Mutating a minibinder against a bacterial DUF4160 protein

The target is a DUF4160 domain-containing protein from bacteria.

Target sequence: MPTISMFYGLIIRMFFTDIQQHNLPYLHVEYQGAEAVVSIPDGEIVQGVLPPKKLRMLQAWIVIHEEELMADWSLAVKGEPIFKIEPLR

Starting minibinder: SEQEKADKQLERLEKLAERLEKEPDPKEQRRLYEEAFELFEEYMDYIDDSDDDGDDEEDKRLIWKIVAFARVLKKFKKIIKKLAEEQD

The two are predicted to dock like this:
Amino acid sequence: MPTISMFYGLIIRMFFTDIQQHNLPYLHVEYQGAEAVVSIPDGEIVQGVLPPKKLRMLQAWIVIHEEELMADWSLAVKGEPIFKIEPLR
Amino acid sequence: SEQEKADKQLERLEKLAERLEKEPDPKEQRRLYEEAFELFEEYMDYIDDSDDDGDDEEDKRLIWKIVAFARVLKKFKKIIKKLAEEQD
């Protein structure tokens, strides 16, 4: 599972699985051993849990890098290599 | 104090965001964007150092501003990118 960014203890991974029936793009986010699935570009938790502070940091990053995230998603759906995205710092 | 530092950074971010939205000159927009992004990163470092998860009114106010500021930064990011491409 490719890691596309890491910041403030968040590990951001993107990969496409055809097991799921929803058409919405998503990220796998890990923080201190907990995992969440977060939609893009909306930044809503689909599954799991994140501390509110970390979710807001993630949402800010999603806002700033929306175009890059959606481009990476298009590549992931095709099974092509995706690009890393600049962390918040 | 930590609270005073946070309040000053938030005030600076809000003032820079206001100036950026009103600035007509693209070169000054670029300078303000770079300054605001640097303050945003400092603010993120401060929030991360907090031992708090955002469940009281002061923390909610500080944390709520994060996404709002990010939206301002995104708005002008495209303008700054275009200016950099036109520059030699």

All structures and binding effects here are model predictions, so experiments might show something different.

What does D48L/D52Q/I66L do to the starting binder, whose D48 lies against target Y8 and M57 and forms a salt bridge with K54, while D52 grazes target K53 and I66 rests on R56? The step is computed to be strongly unfavorable, so the start remains the current lead. L48 keeps the nonpolar contacts but loses the bridge, Q52 has no steady partner, and L66 shifts to target M57 and A60. Binder S50 also loses its backbone hydrogen bond to target K53, so weaker polar anchoring may be responsible.

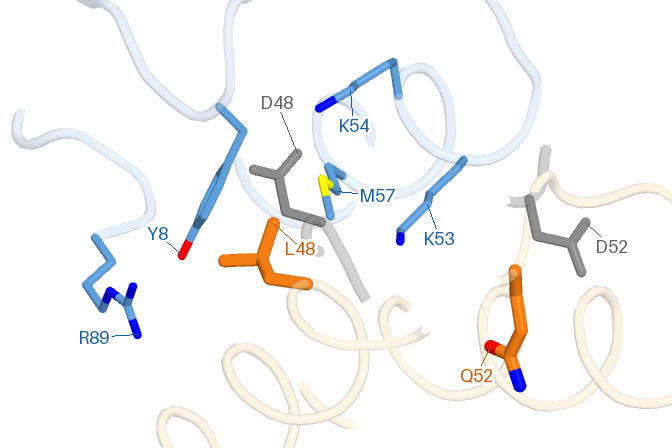
D48L and D52Q near target Y8, K53, K54, M57 and R89, with old side chains gray, new ones orange and target residues blue. Dashes in these pictures mark polar contacts in a single prediction; the description keeps to bonds found in a majority of the models.

How does D48M/K78Q fare, given that binder D48 pairs with target K54, and binder K78 with target E67? It is computed to be strongly unfavorable. The binder cannot be placed reliably, though removing charge pairs on separate helices is a plausible cause.

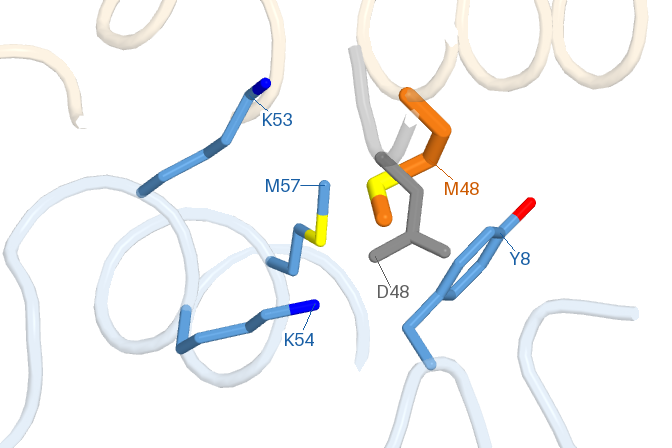
D48M beside target Y8, K53, K54 and M57.

What about D48N/D59Y/W64N, which changes the partner of target K54 along with binder D59, which has no steady contact, and W64, which skims target R56? This step is computed to be favorable and becomes the current lead. N48 stays against target Y8 and M57, hydrogen-bonds to K54 and adds a backbone hydrogen bond with K53. Y59 brushes target K53, and N64 hydrogen-bonds to R56. Small amides probably suit this basic patch, although no mutation can be credited alone.

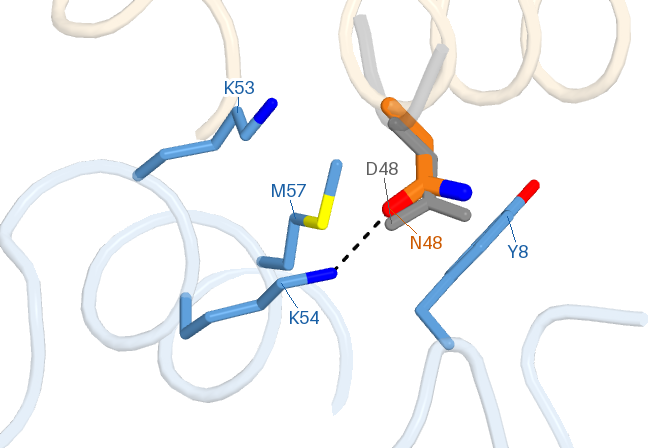
D48N with target Y8, K53, K54 and M57.

In the second helix, binder E41 touches target R89, and I47 meets target K53 and M57; in the third, binder R71 leans on target V63. What follows from E41K/I47V/R71K? The computed effect is neutral, and the lead stays. V47 and K71 preserve the old contacts. K41 puts a positive charge near target R89 without evident cost, perhaps because flexible side chains can keep their charges apart.

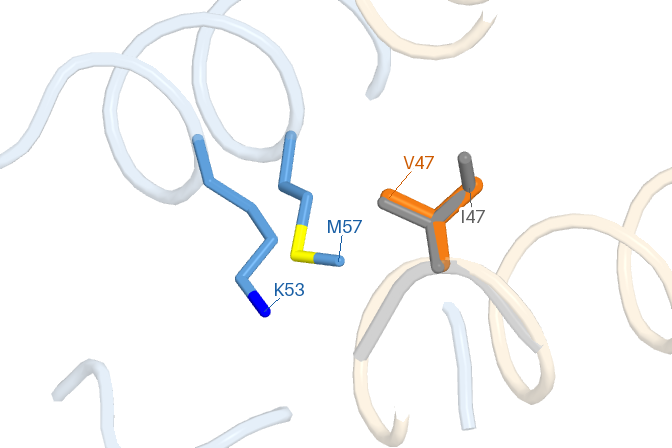
I47V next to target K53 and M57.

What happens with N48W/Y59P, where binder N48 hydrogen-bonds with target K53 and K54, and Y59 only brushes K53? The pair is computed to be strongly unfavorable, and no dependable complex emerges. Tryptophan may be too bulky for the site, and proline may disrupt the third helix.

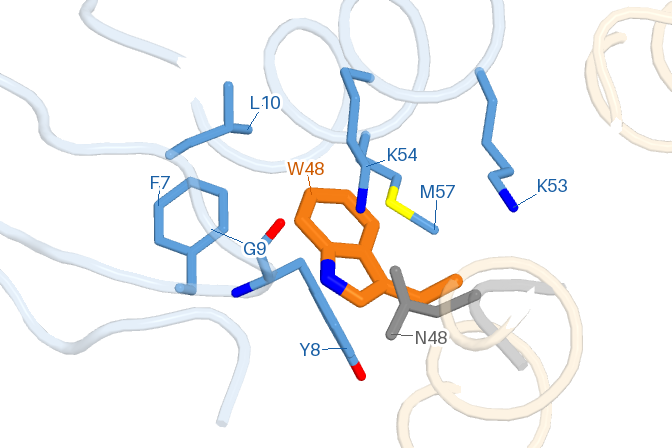
N48W laid onto the earlier design's pose, among target F7, Y8, G9, L10, K53, K54 and M57.

Binder S50, in a loop, makes a backbone hydrogen bond with target K53, while binder K74 lies across target V63 and pairs with E66. What does S50D/K74W bring? It too is computed to be strongly unfavorable, leaving the binder's position uncertain. Tryptophan cannot supply lysine's charge to an acidic stretch of the target, which may matter, but S50D could contribute.

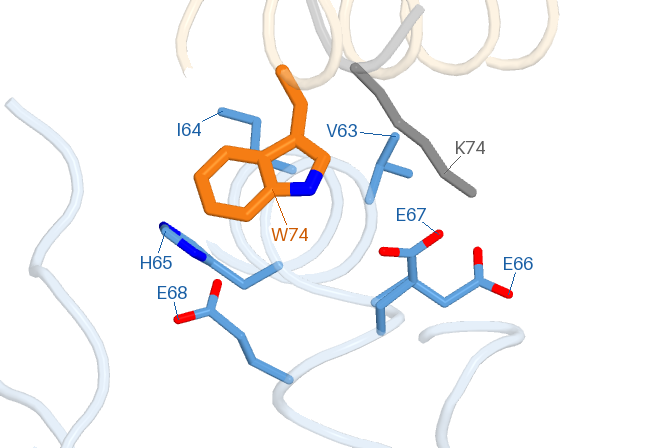
K74W facing target V63, I64, H65, E66, E67 and E68.

What is the effect of E41Y/V67P, when binder E41 contacts target R89 and V67 sits against target R56 and Q59? The step is computed to be unfavorable. Y41 reaches target L88 as well as R89, but P67 hardly meets R56, and binder A70 leaves target I64. Proline lacks the backbone NH that a helix needs, so distortion may outweigh the contacts gained, such as binder F37 with target I64.

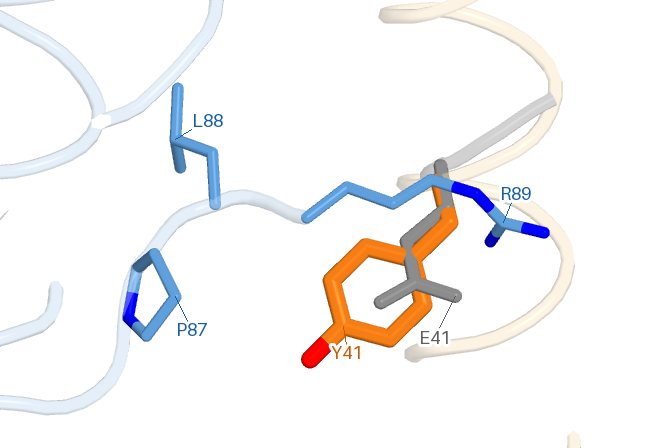
E41Y by target P87, L88 and R89.

What comes of D52E/L73M, which lengthens binder D52, now without a steady partner, and replaces L73, at the edge of target I64? The result is computed to be neutral, and neither mutation is kept. E52 reaches target K53 and M73 settles against I64, while binder V67 loses target Q59. The gains may be too minor to matter.

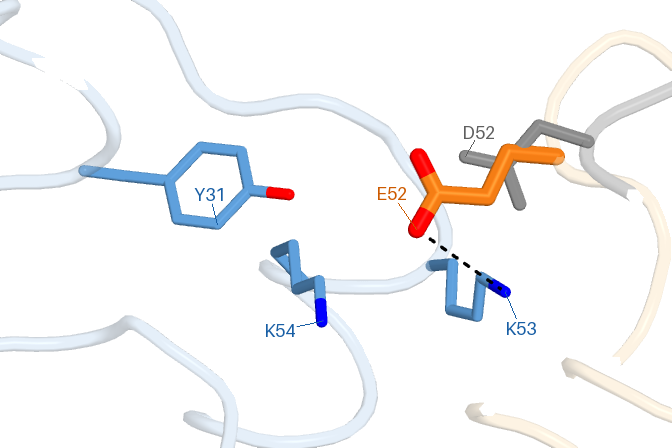
D52E near target Y31, K53 and K54.

Binder F37 skims target I64 and L88, D45 hydrogen-bonds to target Y8 and pairs with R89, and I47 contacts target K53 and M57. Where does F37V/D45L/I47L leave the design? The combination is computed to be unfavorable. V37 has no steady contact, L45 merely grazes target Y8, and L47 retains only the backbone hydrogen bond with K53. The cost may come from these losses accumulating along the second helix.

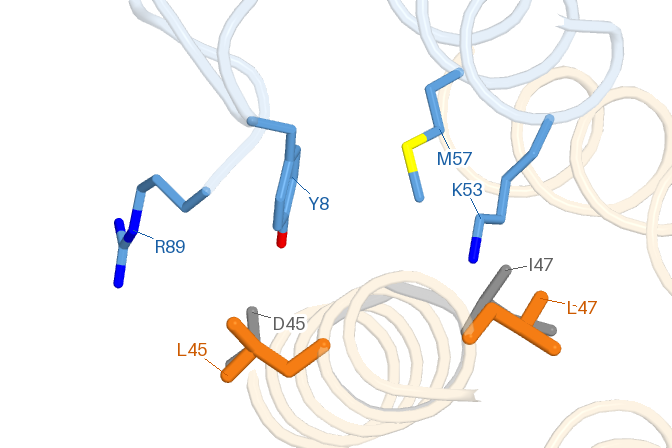
I47L and D45L with target Y8, K53, M57 and R89.

What does F37L/I66E do, with binder F37 lightly touching target I64 and L88, and I66 lying along target R56? It is computed to be strongly unfavorable, and the complex cannot be modelled with confidence. Glutamate could in principle pair with arginine, but this position also neighbors target M57 and A60, a nonpolar setting that may suit a charge poorly. F37L might add to the cost.

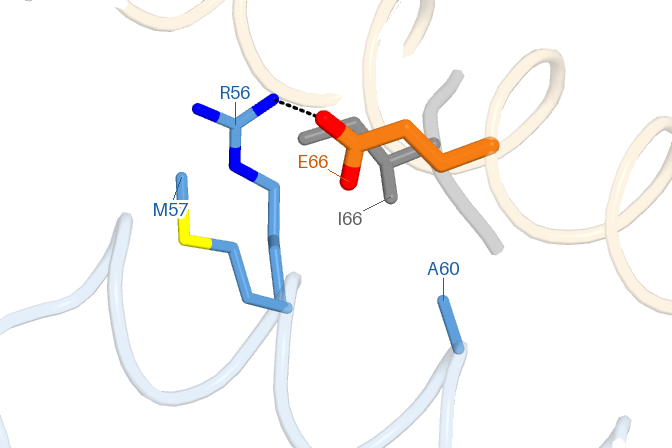
I66E beside target R56, M57 and A60.

How about V67T/K74Q, which alters the binder's contact with target R56 and Q59 at position 67, and with target V63 and E66 at position 74? The change is computed to be unfavorable. T67 finds no steady partner, while Q74 hydrogen-bonds to target E66 and the backbone of V63. These bonds, and a new salt bridge from binder K81 to target E67, apparently do not replace valine's packing and K74's charge.

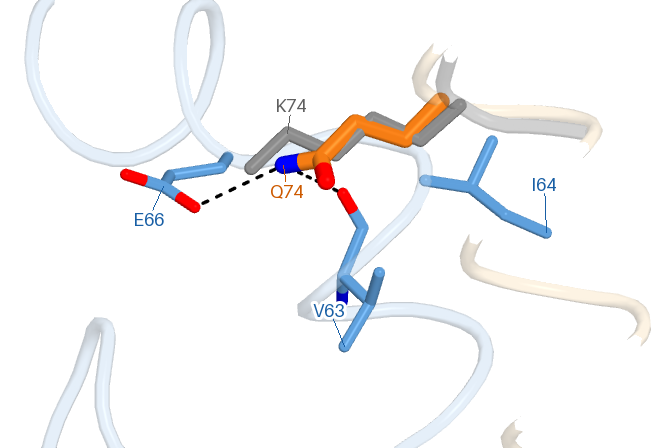
K74Q with target V63, I64 and E66.

Binder V67 still rests on target R56 and Q59, and R71 on target V63. What results from V67N/R71I? This pair is computed to be unfavorable. N67 disengages, I71 scarcely reaches target V63, and binder K77 loses its hydrogen bond to the backbone of target I64. Proline, threonine and asparagine all weaken contact at 67, suggesting that a nonpolar residue compatible with the helix fits best, though each came with another mutation.

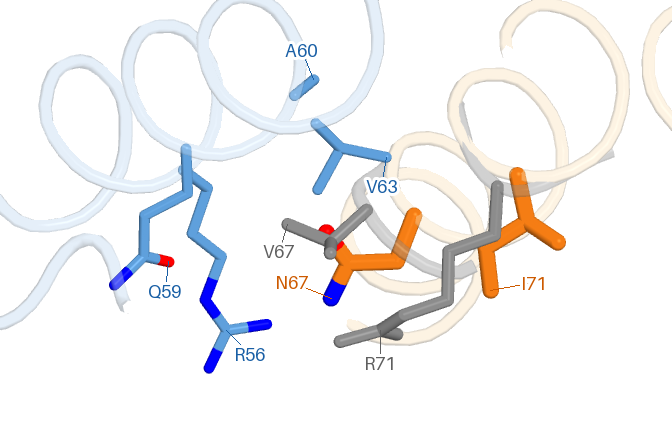
V67N and R71I opposite target R56, Q59, A60 and V63.

What happens in the binder's loop with S50I/G54E, where S50 has its backbone hydrogen bond with target K53 and G54 has no steady contact? The step is computed to be favorable, giving a new current lead. I50 keeps the bond, and E54 lies against target P52. Binder Y59, I63 and L73 gain contact with target K53, P52 and I64 respectively, while a few other contacts fade. Replacing glycine may steady the loop, but the two mutations are not separated.

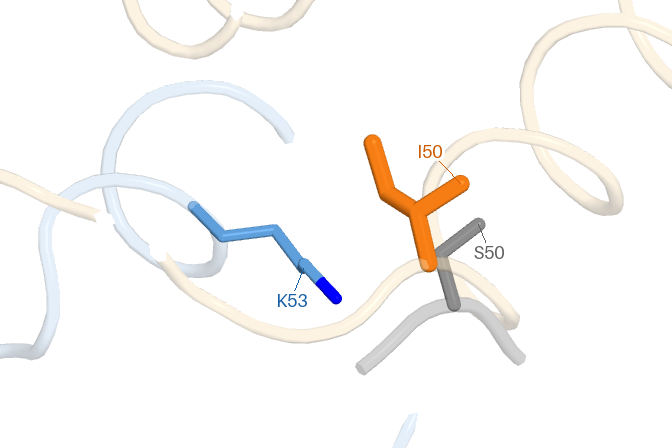
S50I next to target K53.

How does this lead respond to I47V/N64Q, given that binder I47 contacts target K53 and N64 hydrogen-bonds to target R56? The response is computed to be neutral, so the lead is unchanged. V47 holds K53 as before, while the longer Q64 only brushes R56. The hydrogen bond from position 64 therefore seems dispensable.

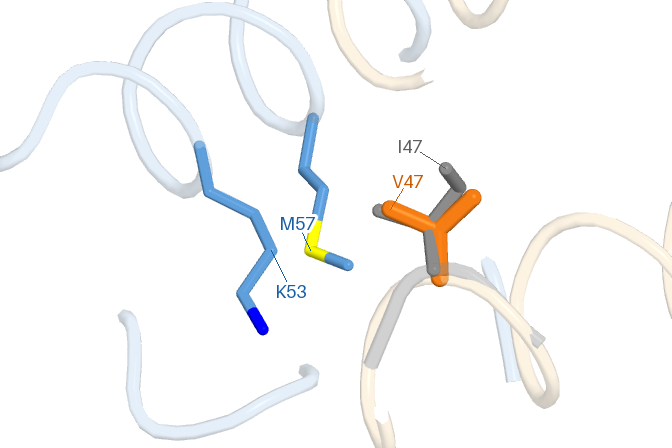
I47V alongside target K53 and M57.

And what of I47V/A70G, which trims both binder I47, beside target K53, and A70, nestled against target A60, V63 and I64? It is computed to be favorable, and both mutations join the current lead. V47 keeps only its backbone hydrogen bond, G70 hardly touches alanine's former partners, and binder V67 gains contact with target R56. The contacts do not explain the improvement. Since I47V appeared in neutral steps, glycine may be helping by letting the helix settle differently, but it is never tested alone.

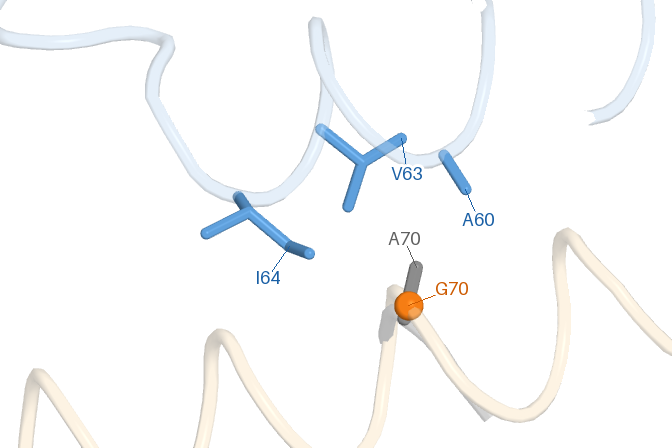
A70G facing target A60, V63 and I64.

What does Q9L/D25G/E34R do, when none of these binder residues makes steady contact with the target? The step is computed to be unfavorable. The replacements make no steady contact either, so any cause is probably indirect, through the binder's fold or its more positive charge.

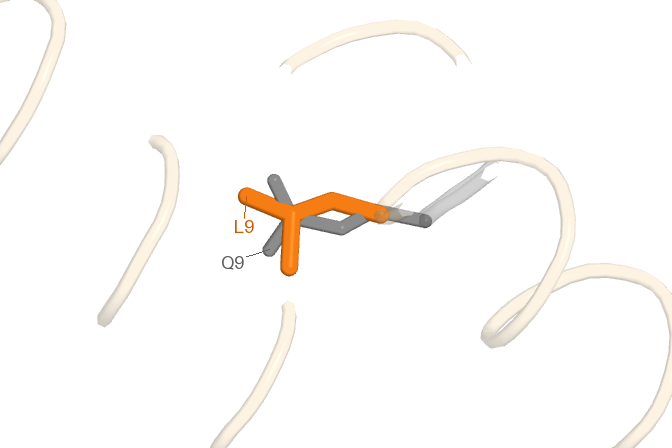
Q9L, with no target residue close enough to be drawn.

Binder D45 hydrogen-bonds to target Y8 and pairs with R89, while R71 now only skims target V63. What is the outcome of D45S/R71K? It is computed to be neutral and is not adopted. S45 gives up both polar interactions, and K71 stays marginal. New contacts from binder M44 to target M57, and binder I63 to target R56, may compensate. The bridge at 45 thus appears nonessential here.

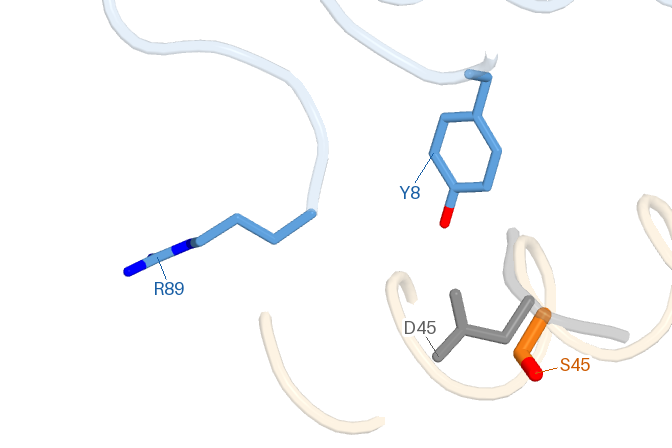
D45S near target Y8 and R89.

What follows from E4A/M44L, with binder E4 making no steady contact and M44 lying against target Y8? The computed result is little change, and the lead stands. A4 remains unengaged, while L44 keeps target Y8 and adds L88. Either hydrophobic side chain seems able to serve at 44.

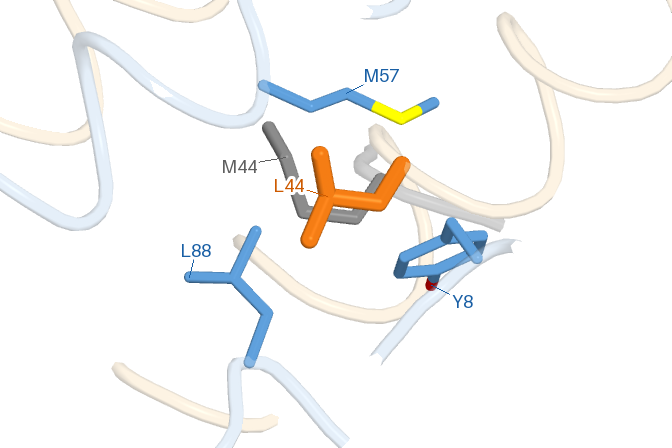
M44L with target Y8, M57 and L88.

What does V47I/N64E bring, when binder V47 has a backbone hydrogen bond with target K53 and N64 hydrogen-bonds to target R56? The pair is computed to be neutral and is not carried forward. I47 regains packing with target K53 and M57, and E64 forms a salt bridge with R56, but binder N48 loses its backbone hydrogen bond with K53. The gains and the loss may cancel.

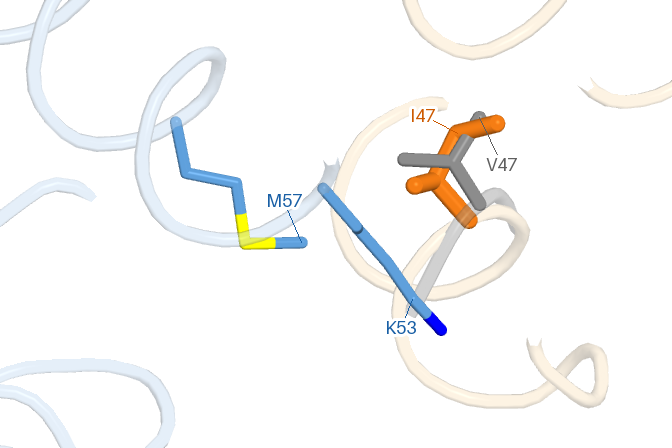
V47I against target K53 and M57.

The best design overall carries I47V/D48N/S50I/G54E/D59Y/W64N/A70G. It has a confidently modelled interface and is computed to be far more favorable than the start.

Final minibinder: SEQEKADKQLERLEKLAERLEKEPDPKEQRRLYEEAFELFEEYMDYVNDIDDDEDDEEYKRLINKIVAFGRVLKKFKKIIKKLAEEQD

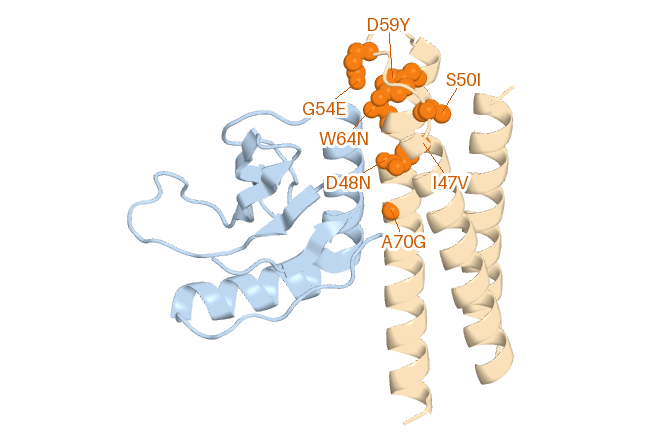
The whole final complex, with the target pale blue, the binder pale orange and side chains that differ from the start as orange spheres.

Around target Y8, K53, K54 and M57, the predictions favor a compact polar residue at binder position 48, with asparagine in the best design, and backbone hydrogen bonds from 47, 48 and 50 to target K53. Isoleucine or valine serves at 47, and methionine or leucine at 44. The loop does well with I50 and E54 together, the latter meeting target P52.

Along the binder's third helix, the predictions favor nonpolar I66 and V67 against target R56 and M57, and tolerate asparagine, glutamine or glutamate at 64. Glycine at 70 accompanies a gain despite making less contact. The target's acidic E66, E68 and E67 are met by binder lysines 74, 77 and 81, respectively.

The predictions disfavor designs with large hydrophobic residues at 48, prolines in the third helix, polar residues at 66 or 67, an uncharged residue at 74, or a smaller one replacing F37. Because every step combines mutations, these preferences are inferences, and an added contact alone does not ensure better predicted binding.